# Fitting a helical minibinder to ketosteroid isomerase

A β-sheet presents a helical binder with a mixed chemical problem: greasy side chains that are favorable to bury lie beside polar groups that are costly to strip of water. The target here, ketosteroid isomerase from Actinomycetes, offered such a surface, with valines, leucines and isoleucines among arginines and bordering loops. The binder was a 64-residue chain with two helices.

Target sequence: MTETRARATTPEDLARLFVERANAGDAEGLAQLYEPDAVLAYPPGATTVGREAIRAVCERMLAHAPRPFRVEEALPTVRYGDLALTSTRPADNTGGRVQVARRQPDGTWLRIIDRPEIRSEDRPGIRPETGAE

Starting binder: SEEELEELEEEYEEMKETLEENQELAFEHFKDPELRKELKELFEQKMKDIKEEYEKKREFLRNQ

The predicted pose of the binder on its target:
């Protein structure tokens, strides 16, 4: 019997699981929240495609980002068919986080698109002053 | 206050831009017509929802 991680049974579980696994330093577990072909708009200015590349980016994020990670304020989820759009509002004004999750055949949820950063170069007066999140 | 209204507008515009860019990213990478149709509906509904919430909050703040 191999160890298995808890899986998301609602689309909102994905944000909680992300924070739990990030705080555990578990880059493989973070990557397993994404479909094999998911797209992540991270690091800033880049697009990371596929679970294996997402794992590598998560390893780098965990090496440099301060802990603890915290669950951010959830905004209302929109559902359509087997898709859900989830979003959160960071308390530190670093922009909104938006994901699309898809229900899997076994009823669990995985992310297919994740955009955790807003680029605001055209908006004077807003400046991220904190480190990586 | 005027500062609260400015912050509200900035938050709305940031979320709108994020949604637009996320939708664009999705369409660049997912080509299945059925999936693209579902994604379009999802993003359109969220755009509508955030616009309605923004307008409601703006009106509330203007009347304080």
């Amino acid at each position: 019997m191999t160890e298995t991680r808890a899986r998301a049974t609602t689309p909102e579980d994905l944000a909680r699981l992300f924070v739990e696994r990030a705080n555990a330093g578990d880059a493989e577990g973070l990557a397993q929240l994404y479909e094999p072909d998911a797209v992540l708009a991270y690091p800033p200015g880049a697009t990371t495609v596929g679970r294996e590349a997402i794992r590598a980016v998560c390893e780098r994020m965990l090496a440099h980002a301060p802990r603890p990670f915290r669950v951010e304020e959830a905004l209302p989820t929109v559902r359509y068919g087997d898709l859900a759009l989830t979003s959160t509002r960071p308390a530190d004004n670093t922009g909104g986080r938006v994901q699309v999750a898809r229900r899997q055949p076994d009823g669990t949820w995985l992310r297919i698109i994740d955009r955790p950063e807003i680029r605001s170069e055209d908006r004077p007066g807003i400046r991220p002053e904190t480190g990586a999140e | 206050s005027e500062e609260e209204l400015e912050e509200l507008e900035e938050e709305y515009e940031e979320m709108k831009e994020t949604l637009e860019e996320n939708q664009e990213l999705a369409f660049e990478h997912f080509k299945d017509p059925e999936l693209r149709k579902e994604l379009k509906e999802l993003f359109e509904q969220k755009m509508k929802d955030i616009k309605e919430e923004y307008e409601k909050k703006r009106e509330f703040l203007r009347n304080q």

Every structure here, and every gain, loss or tie in binding, was a computational estimate rather than a measurement. Each variant was built from and compared with the reference, meaning the best design up to that point. Mutations always refer to the binder.

## E10Q, E14Q, M15V and K46R

Binder Glu10 had no lasting contact, Glu14 grazed the target's loops, and Met15 lay against target Val98. Binder Lys46 touched target Val78 and Leu85 and hydrogen-bonded to Ser87 and the Pro76 backbone.

The variant was predicted to bind more weakly and was dropped. Binder Gln14 reached target Gly95, but Val15 lost contact, Leu19 came away from the sheet, and Arg46 lacked the bond to target Ser87. Thinner nonpolar packing may have contributed.

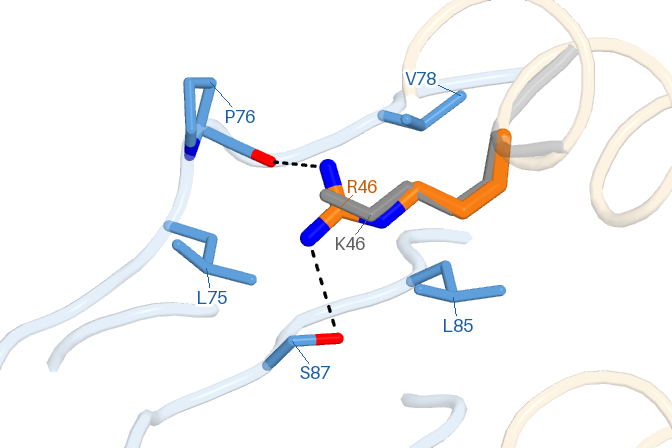
K46R near target Pro76, Val78, Leu85 and Ser87, with the old side chain gray, the new one orange and target residues blue. Throughout, dashed lines are the polar contacts of just the one model drawn; the text counts only contacts that most of the models share.

## E14Q and L42D

Binder Glu14 only brushed the target, whereas Leu42 sat among target Val78, Arg79, Tyr80, Leu83, Ala84, Leu85 and Val100.

Predicted binding was greatly reduced, and the complex could not be modelled reliably. The likelier cause was Asp42, since a carboxylate is expensive to bury in a largely hydrophobic patch.

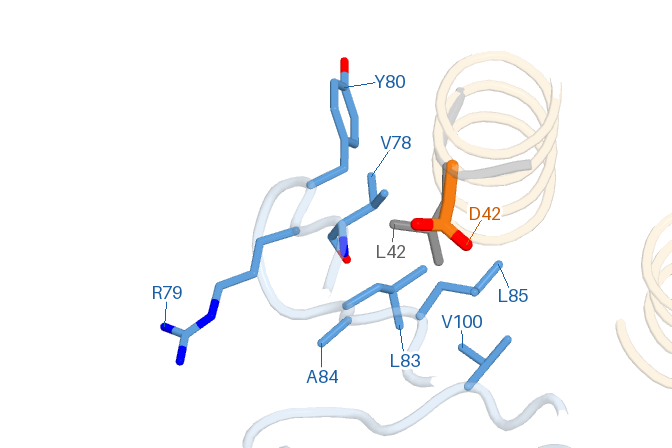
L42D overlaid on the reference pose, among target Val78, Tyr80, Leu83, Leu85 and Val100.

## M15D, E21N, L35V and E38S

Binder Met15, Leu35 and Glu38 touched target Val98, Leu83 and Tyr80, respectively, while binder Glu21 formed a salt bridge with target Arg115.

This combination was predicted to bind far more weakly. Binder Asp15 gained a salt bridge to target Arg89, and Ser38 still met Tyr80, but the Arg115 bridge was gone and binder Val35 fell short of Leu83. A new charge pair apparently could not repay those losses and the missing methionine.

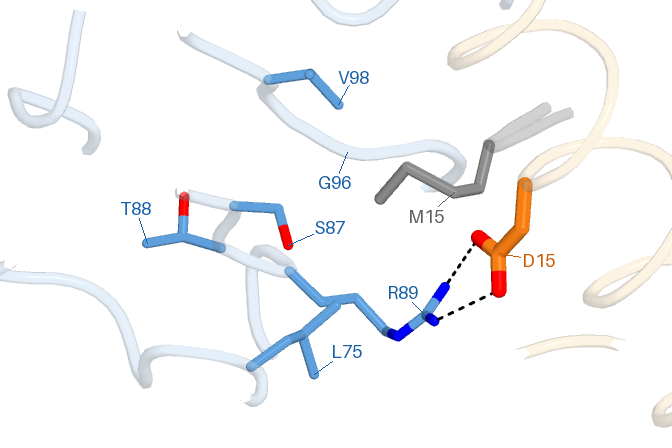
M15D beside target Leu75, Ser87, Arg89 and Val98.

## F43I and K46E

Binder Phe43 covered target Leu85 and Val100, close to where binder Lys46 donated its hydrogen bond to the target's Pro76 backbone.

A large reduction in predicted binding followed. Binder Ile43 scarcely reached target Leu85, and Glu46 kept the bond to Ser87 but lost the one to Pro76. A carboxylate cannot donate to a backbone carbonyl, so both chemistry and reach probably mattered.

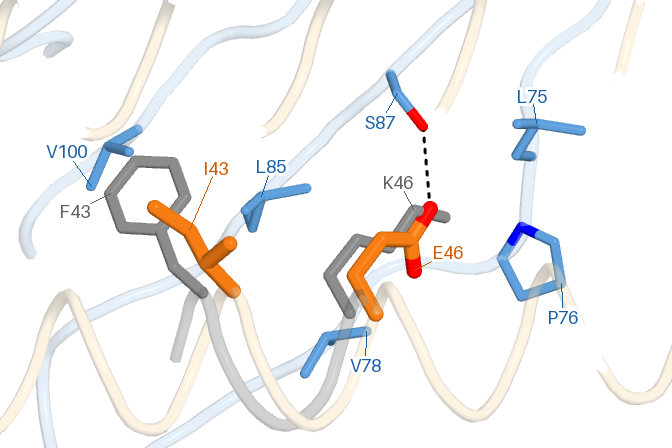
K46E and F43I with target Pro76, Val78, Leu85, Ser87 and Val100.

## E14Y, L25Q, F30V and E41L

Binder Glu14 skimmed the target's loops, Leu25 touched target Val39, and Glu41 touched target Tyr80. Binder Phe30, in the loop between the helices, spanned target Val39, Ile112 and Ile113.

Predicted binding was sharply reduced. Binder Tyr14 found target Thr94 and Gly95 and hydrogen-bonded to Arg123, and Gln25 and Leu41 kept their partners. Binder Val30, however, made no stable contact, suggesting that the missing ring outweighed the gains.

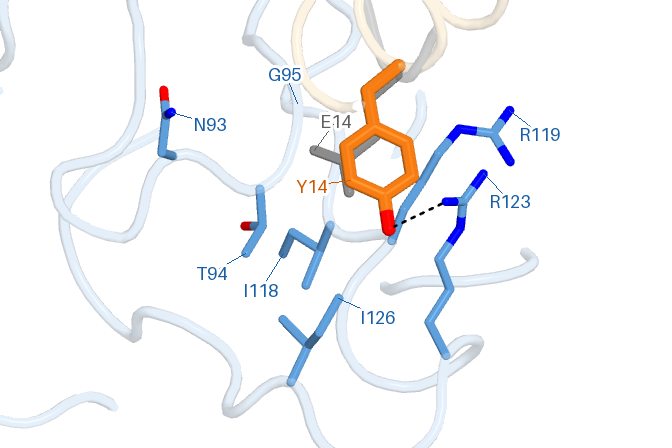
E14Y near target Thr94, Gly95 and Arg123.

## E38K and L39V

Binder Glu38 rested on target Tyr80, and binder Leu39 on target Leu83 and Val100.

Predicted binding was essentially unchanged, so the reference stayed. Binder Lys38 added contact with target Leu83 and a salt bridge to Asp82, while the new valine hardly met Leu83. A gain may have cancelled a loss, or both positions may have been tolerant.

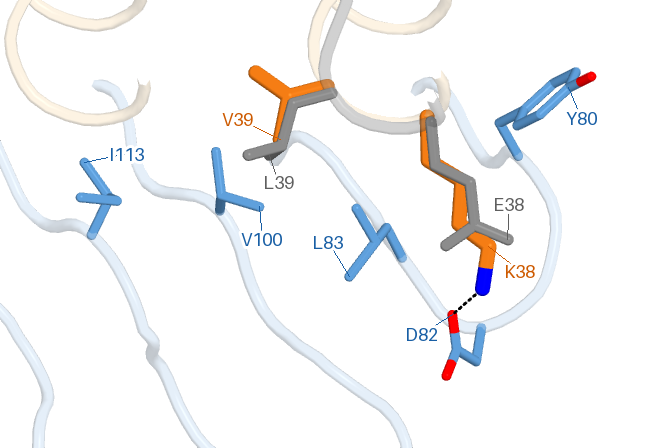
E38K and L39V beside target Tyr80, Asp82, Leu83 and Val100.

## E11Q and N22A

Binder Glu11 formed a salt bridge with target Arg89. Binder Asn22 touched target Val98 and Arg115 and hydrogen-bonded to the Val98 backbone.

The variant was predicted to bind more tightly and became the reference. Binder Gln11 met target Asn93, Ala22 retained both neighbors without the hydrogen bond, and binder Lys57 no longer lay near the like-charged target Arg89. Alanine favors helices and is cheaper to bury than asparagine, which may have helped, though neither mutation was tested alone.

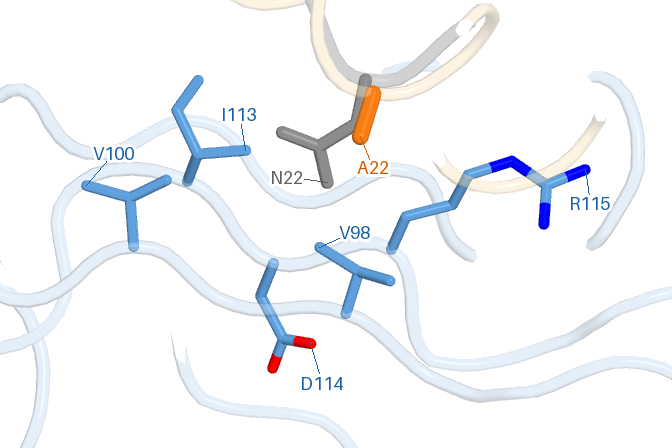
N22A near target Val98, Ile113 and Arg115.

## A26V, H29W, F30Y and L39W

Binder Ala26 touched target Ile113, His29 touched target Val39, and Phe30 touched both plus Ile112. Binder Leu39 lay against target Leu83 and Val100.

The result was predicted to bind much more weakly, with no trustworthy placement on the target. Every replacement was larger, so crowding was a plausible cause.

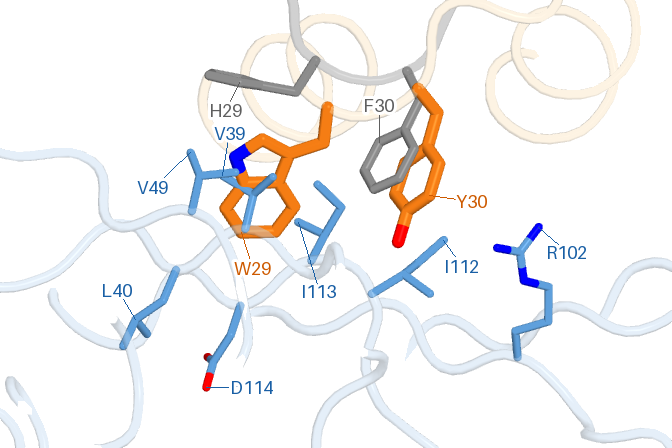
F30Y and H29W overlaid on the reference pose, near target Val39, Val49, Ile112 and Ile113.

## E10K, T18A, H29Y and Q45L

Binder Glu10 had no regular partner. Binder Thr18 contacted target Val98 and Ile118, while His29 met target Val39 and Gln45 met target Val78.

Predicted binding was improved, and these mutations were carried forward in a new reference. Binder Tyr29 extended across target Val39, Thr47 and Val49, Leu45 met Tyr80, and Lys10 remained free. Binder Ala18 settled against target Gly96, and Met15 gained Leu75 and Ser87. A smaller residue at 18 may have let the helix approach while tyrosine broadened the interface, but the credit could not be divided.

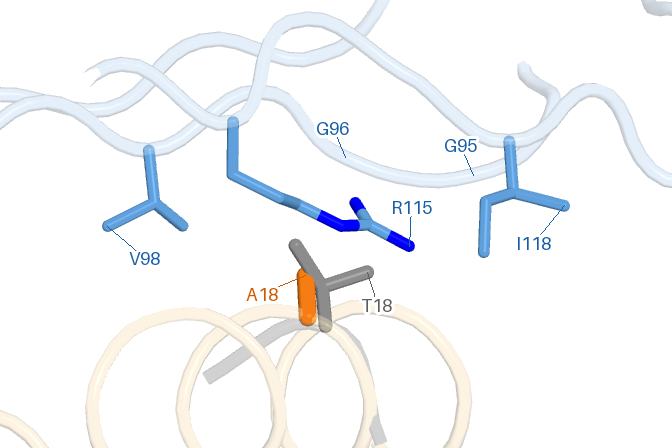
T18A beside target Gly96, Val98, Arg115 and Ile118.

## A18S, L39F, E41F and F43I

Binder Ala18 sat against target Gly96 and Glu41 against Tyr80. Binder Leu39 and Phe43 both touched target Val100, along with Leu83 and Leu85, respectively.

Predicted binding was reduced. Binder Ser18 hydrogen-bonded to target Arg115 and the Gly96 backbone, Phe39 added Ile112 and Ile113, and Phe41 stayed on Tyr80. Yet binder Ile43 lost target Val100, Met15 lost Ser87, and Leu25 and Ala26 left Ile113. The new contacts seemed to come at the expense of existing ones.

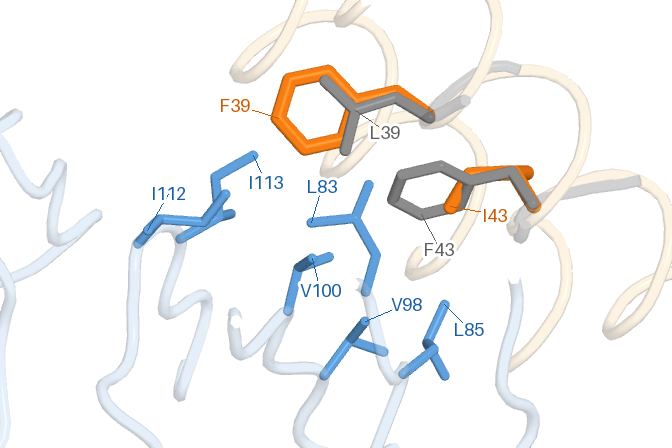
L39F and F43I with target Leu83, Leu85, Val100, Ile112 and Ile113.

## L25S, L42Y, F43W and L45M

Binder Leu25 touched target Val39 and Ile113. On the second helix, Leu42, Phe43 and Leu45 together covered the target patch around Tyr80, Leu85 and Val100.

The variant was predicted to bind far more weakly, and its position was uncertain. Larger aromatics at 42 and 43 may have overfilled the patch, while serine removed nonpolar surface at 25.

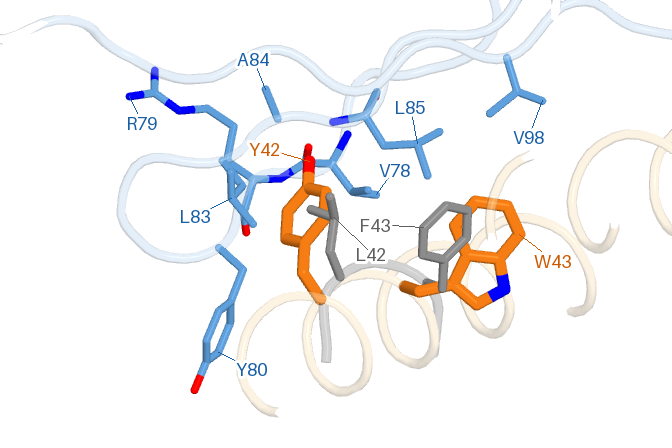
L42Y and F43W overlaid on the reference pose, near target Val78, Tyr80, Leu83 and Leu85.

## E7I and E21D

Binder Glu7 hydrogen-bonded to target Asn93, and binder Glu21 paired with target Arg115.

Predicted binding held about level, and neither mutation was kept. Binder Ile7 lost contact and Leu25 left target Ile113, but Asp21 preserved the salt bridge. The bond to Asn93 therefore appeared dispensable.

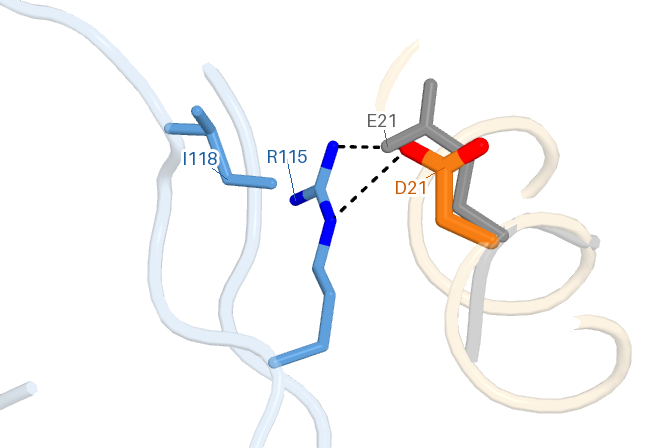
E21D beside target Arg115 and Ile118.

## L19Y and A26G

Binder Leu19 lay on target Leu85 and Val98, and binder Ala26 on target Ile113.

The reference stood, with predicted binding about the same. Binder Tyr19 kept both partners and hydrogen-bonded to target Ser87, which binder Met15 no longer touched. Binder Gly26 only grazed target Ile113, but Leu39 now reached it. These exchanges may have balanced out.

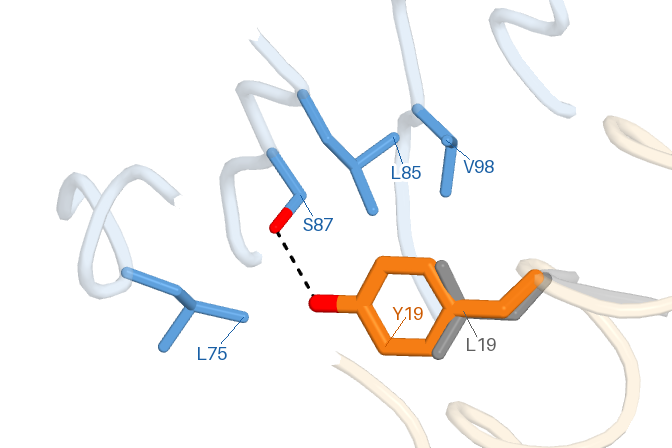
L19Y among target Leu75, Leu85, Ser87 and Val98.

## E21D and E38D

Two binder glutamates were shortened: Glu21, paired with target Arg115, and Glu38, resting on target Tyr80.

There was no appreciable change in predicted binding, and the reference remained. Both aspartates kept those interactions, suggesting that exact length mattered little at either position.

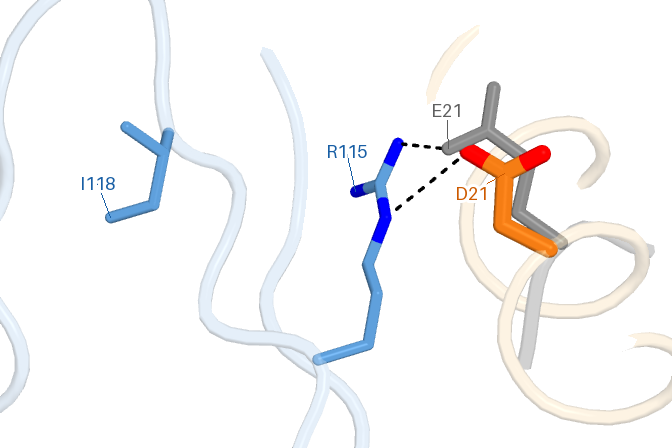
E21D with target Arg115 and Ile118.

## E7R, A18K, K46I and I50F

Binder Glu7 bonded to target Asn93, Ala18 touched Gly96, and Ile50 had no persistent contact. Binder Lys46 crossed target Val78 and Leu85 to bond with the Pro76 backbone.

Predicted binding was heavily reduced, and no dependable complex emerged. Lysine may have been too large for position 18, and isoleucine could not supply the side-chain hydrogen bond at 46.

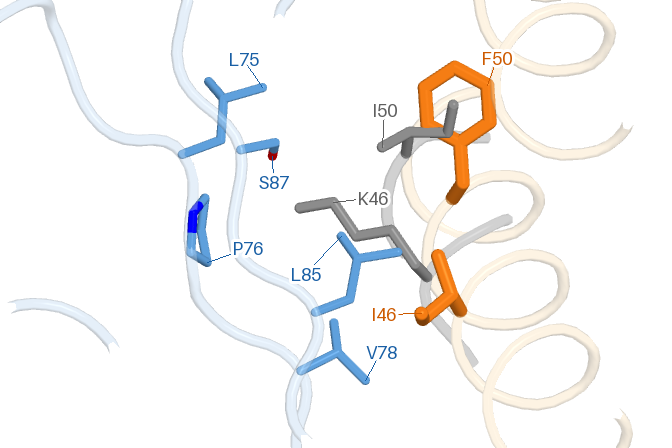
K46I and I50F near target Pro76, Val78, Leu85 and Ser87.

## E7L, A18G, L19I and L35W

Binder Glu7 and Ala18 met target Asn93 and Gly96, respectively. Binder Leu19 touched target Leu85 and Val98, and Leu35 touched Leu83.

This set was predicted to bind more weakly. Binder Trp35 added target Arg102 and Ile112, but Leu7, Gly18 and Ile19 made only glancing contacts, and Leu25 and Phe30 lost target Val39. The first helix had apparently loosened.

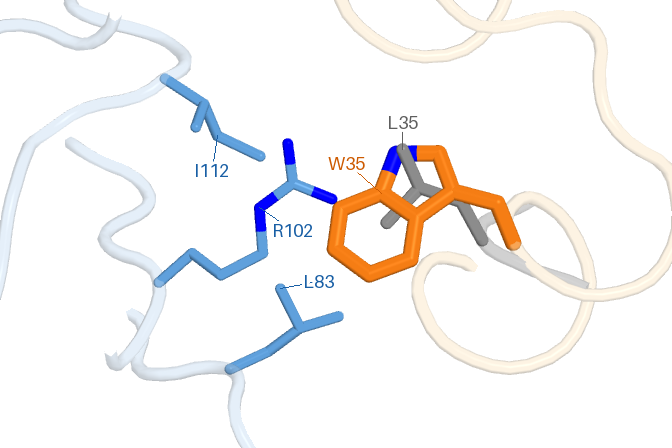
L35W beside target Leu83, Arg102 and Ile112.

## Q11E, E14N, E38D and L42I

Binder Gln11 touched target Arg89, Glu14 bonded to the Gly95 backbone, and Glu38 touched Tyr80. Binder Leu42 occupied its patch between target Val78 and Val100.

Predicted binding was comparable, so the reference was retained. Binder Glu11 still touched target Arg89, Asn14 bonded to the Asn93 backbone, Asp38 added Leu83, and Glu21 gained a salt bridge to Arg119. Binder Ile42 kept its neighbors except target Val100, probably because it matched leucine in size and hydrophobicity.

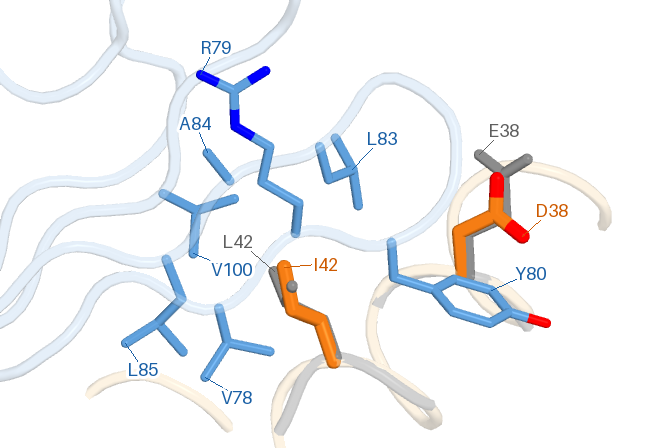
L42I and E38D with target Val78, Tyr80, Leu83, Leu85 and Val100.

## L42W and K46I

Binder Leu42 and Lys46, one helical turn apart, shared target Val78 and Leu85, with the lysine also bonded to the Pro76 backbone.

The pair was predicted to bind much more weakly, and the binder could not be placed with confidence. Excess bulk at 42, the lost donor at 46, or both could explain this.

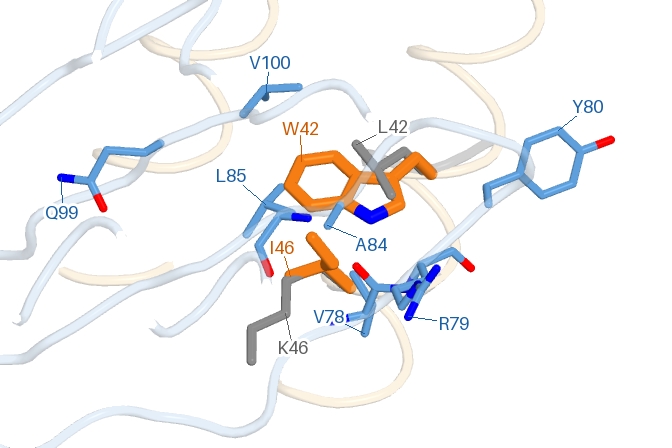
L42W and K46I overlaid on the reference pose, near target Val78, Tyr80, Leu85 and Val100.

## What the target wants from a binder

The best design carried E11Q and N22A together with E10K, T18A, H29Y and Q45L. It had a confidently modelled interface and was predicted to bind far more tightly than the start.

Final binder: SEEELEELEKQYEEMKEALEEAQELAFEYFKDPELRKELKELFELKMKDIKEEYEKKREFLRNQ

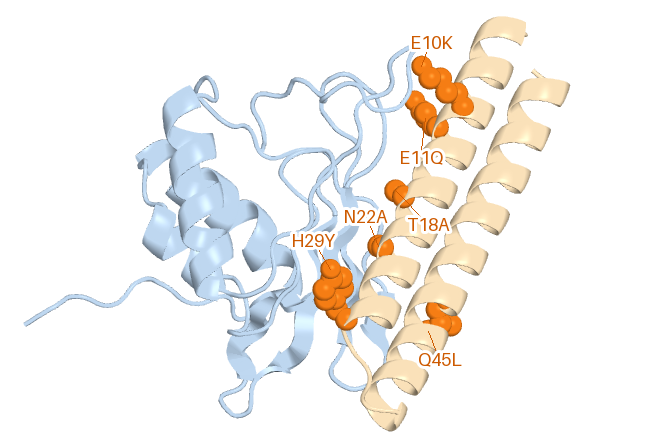
The final complex, with the target pale blue, the binder pale orange and side chains that differ from the start as orange spheres.

Because mutations came in groups, preferences at single positions remained inferences. On the binder's second helix, the predictions favored a medium aliphatic residue at 42, leucine or isoleucine, within the patch around target Val78, Tyr80, Leu83 and Leu85. They also favored binder Phe43 over target Leu85 and Val100, Leu45 against Tyr80, and Lys46 donating to the Pro76 backbone.

On the first helix and loop, they favored alanines at 18 and 22, facing target Gly96 and Val98, with binder Met15 and Leu19 supplying nonpolar contact nearby, although tyrosine was tolerated at 19. Binder Leu25, Tyr29 and Phe30 covered the region around target Val39 and Ile113. Either acid served at 21, opposite target Arg115, and position 38 accepted either charge.

The predictions argued against a charge or a large aromatic at 42, shrinking Phe30 or Phe43, replacing Lys46, and enlarging several interface residues at once. Extra hydrogen bonds and salt bridges did not rescue variants that gave up much of their hydrophobic packing.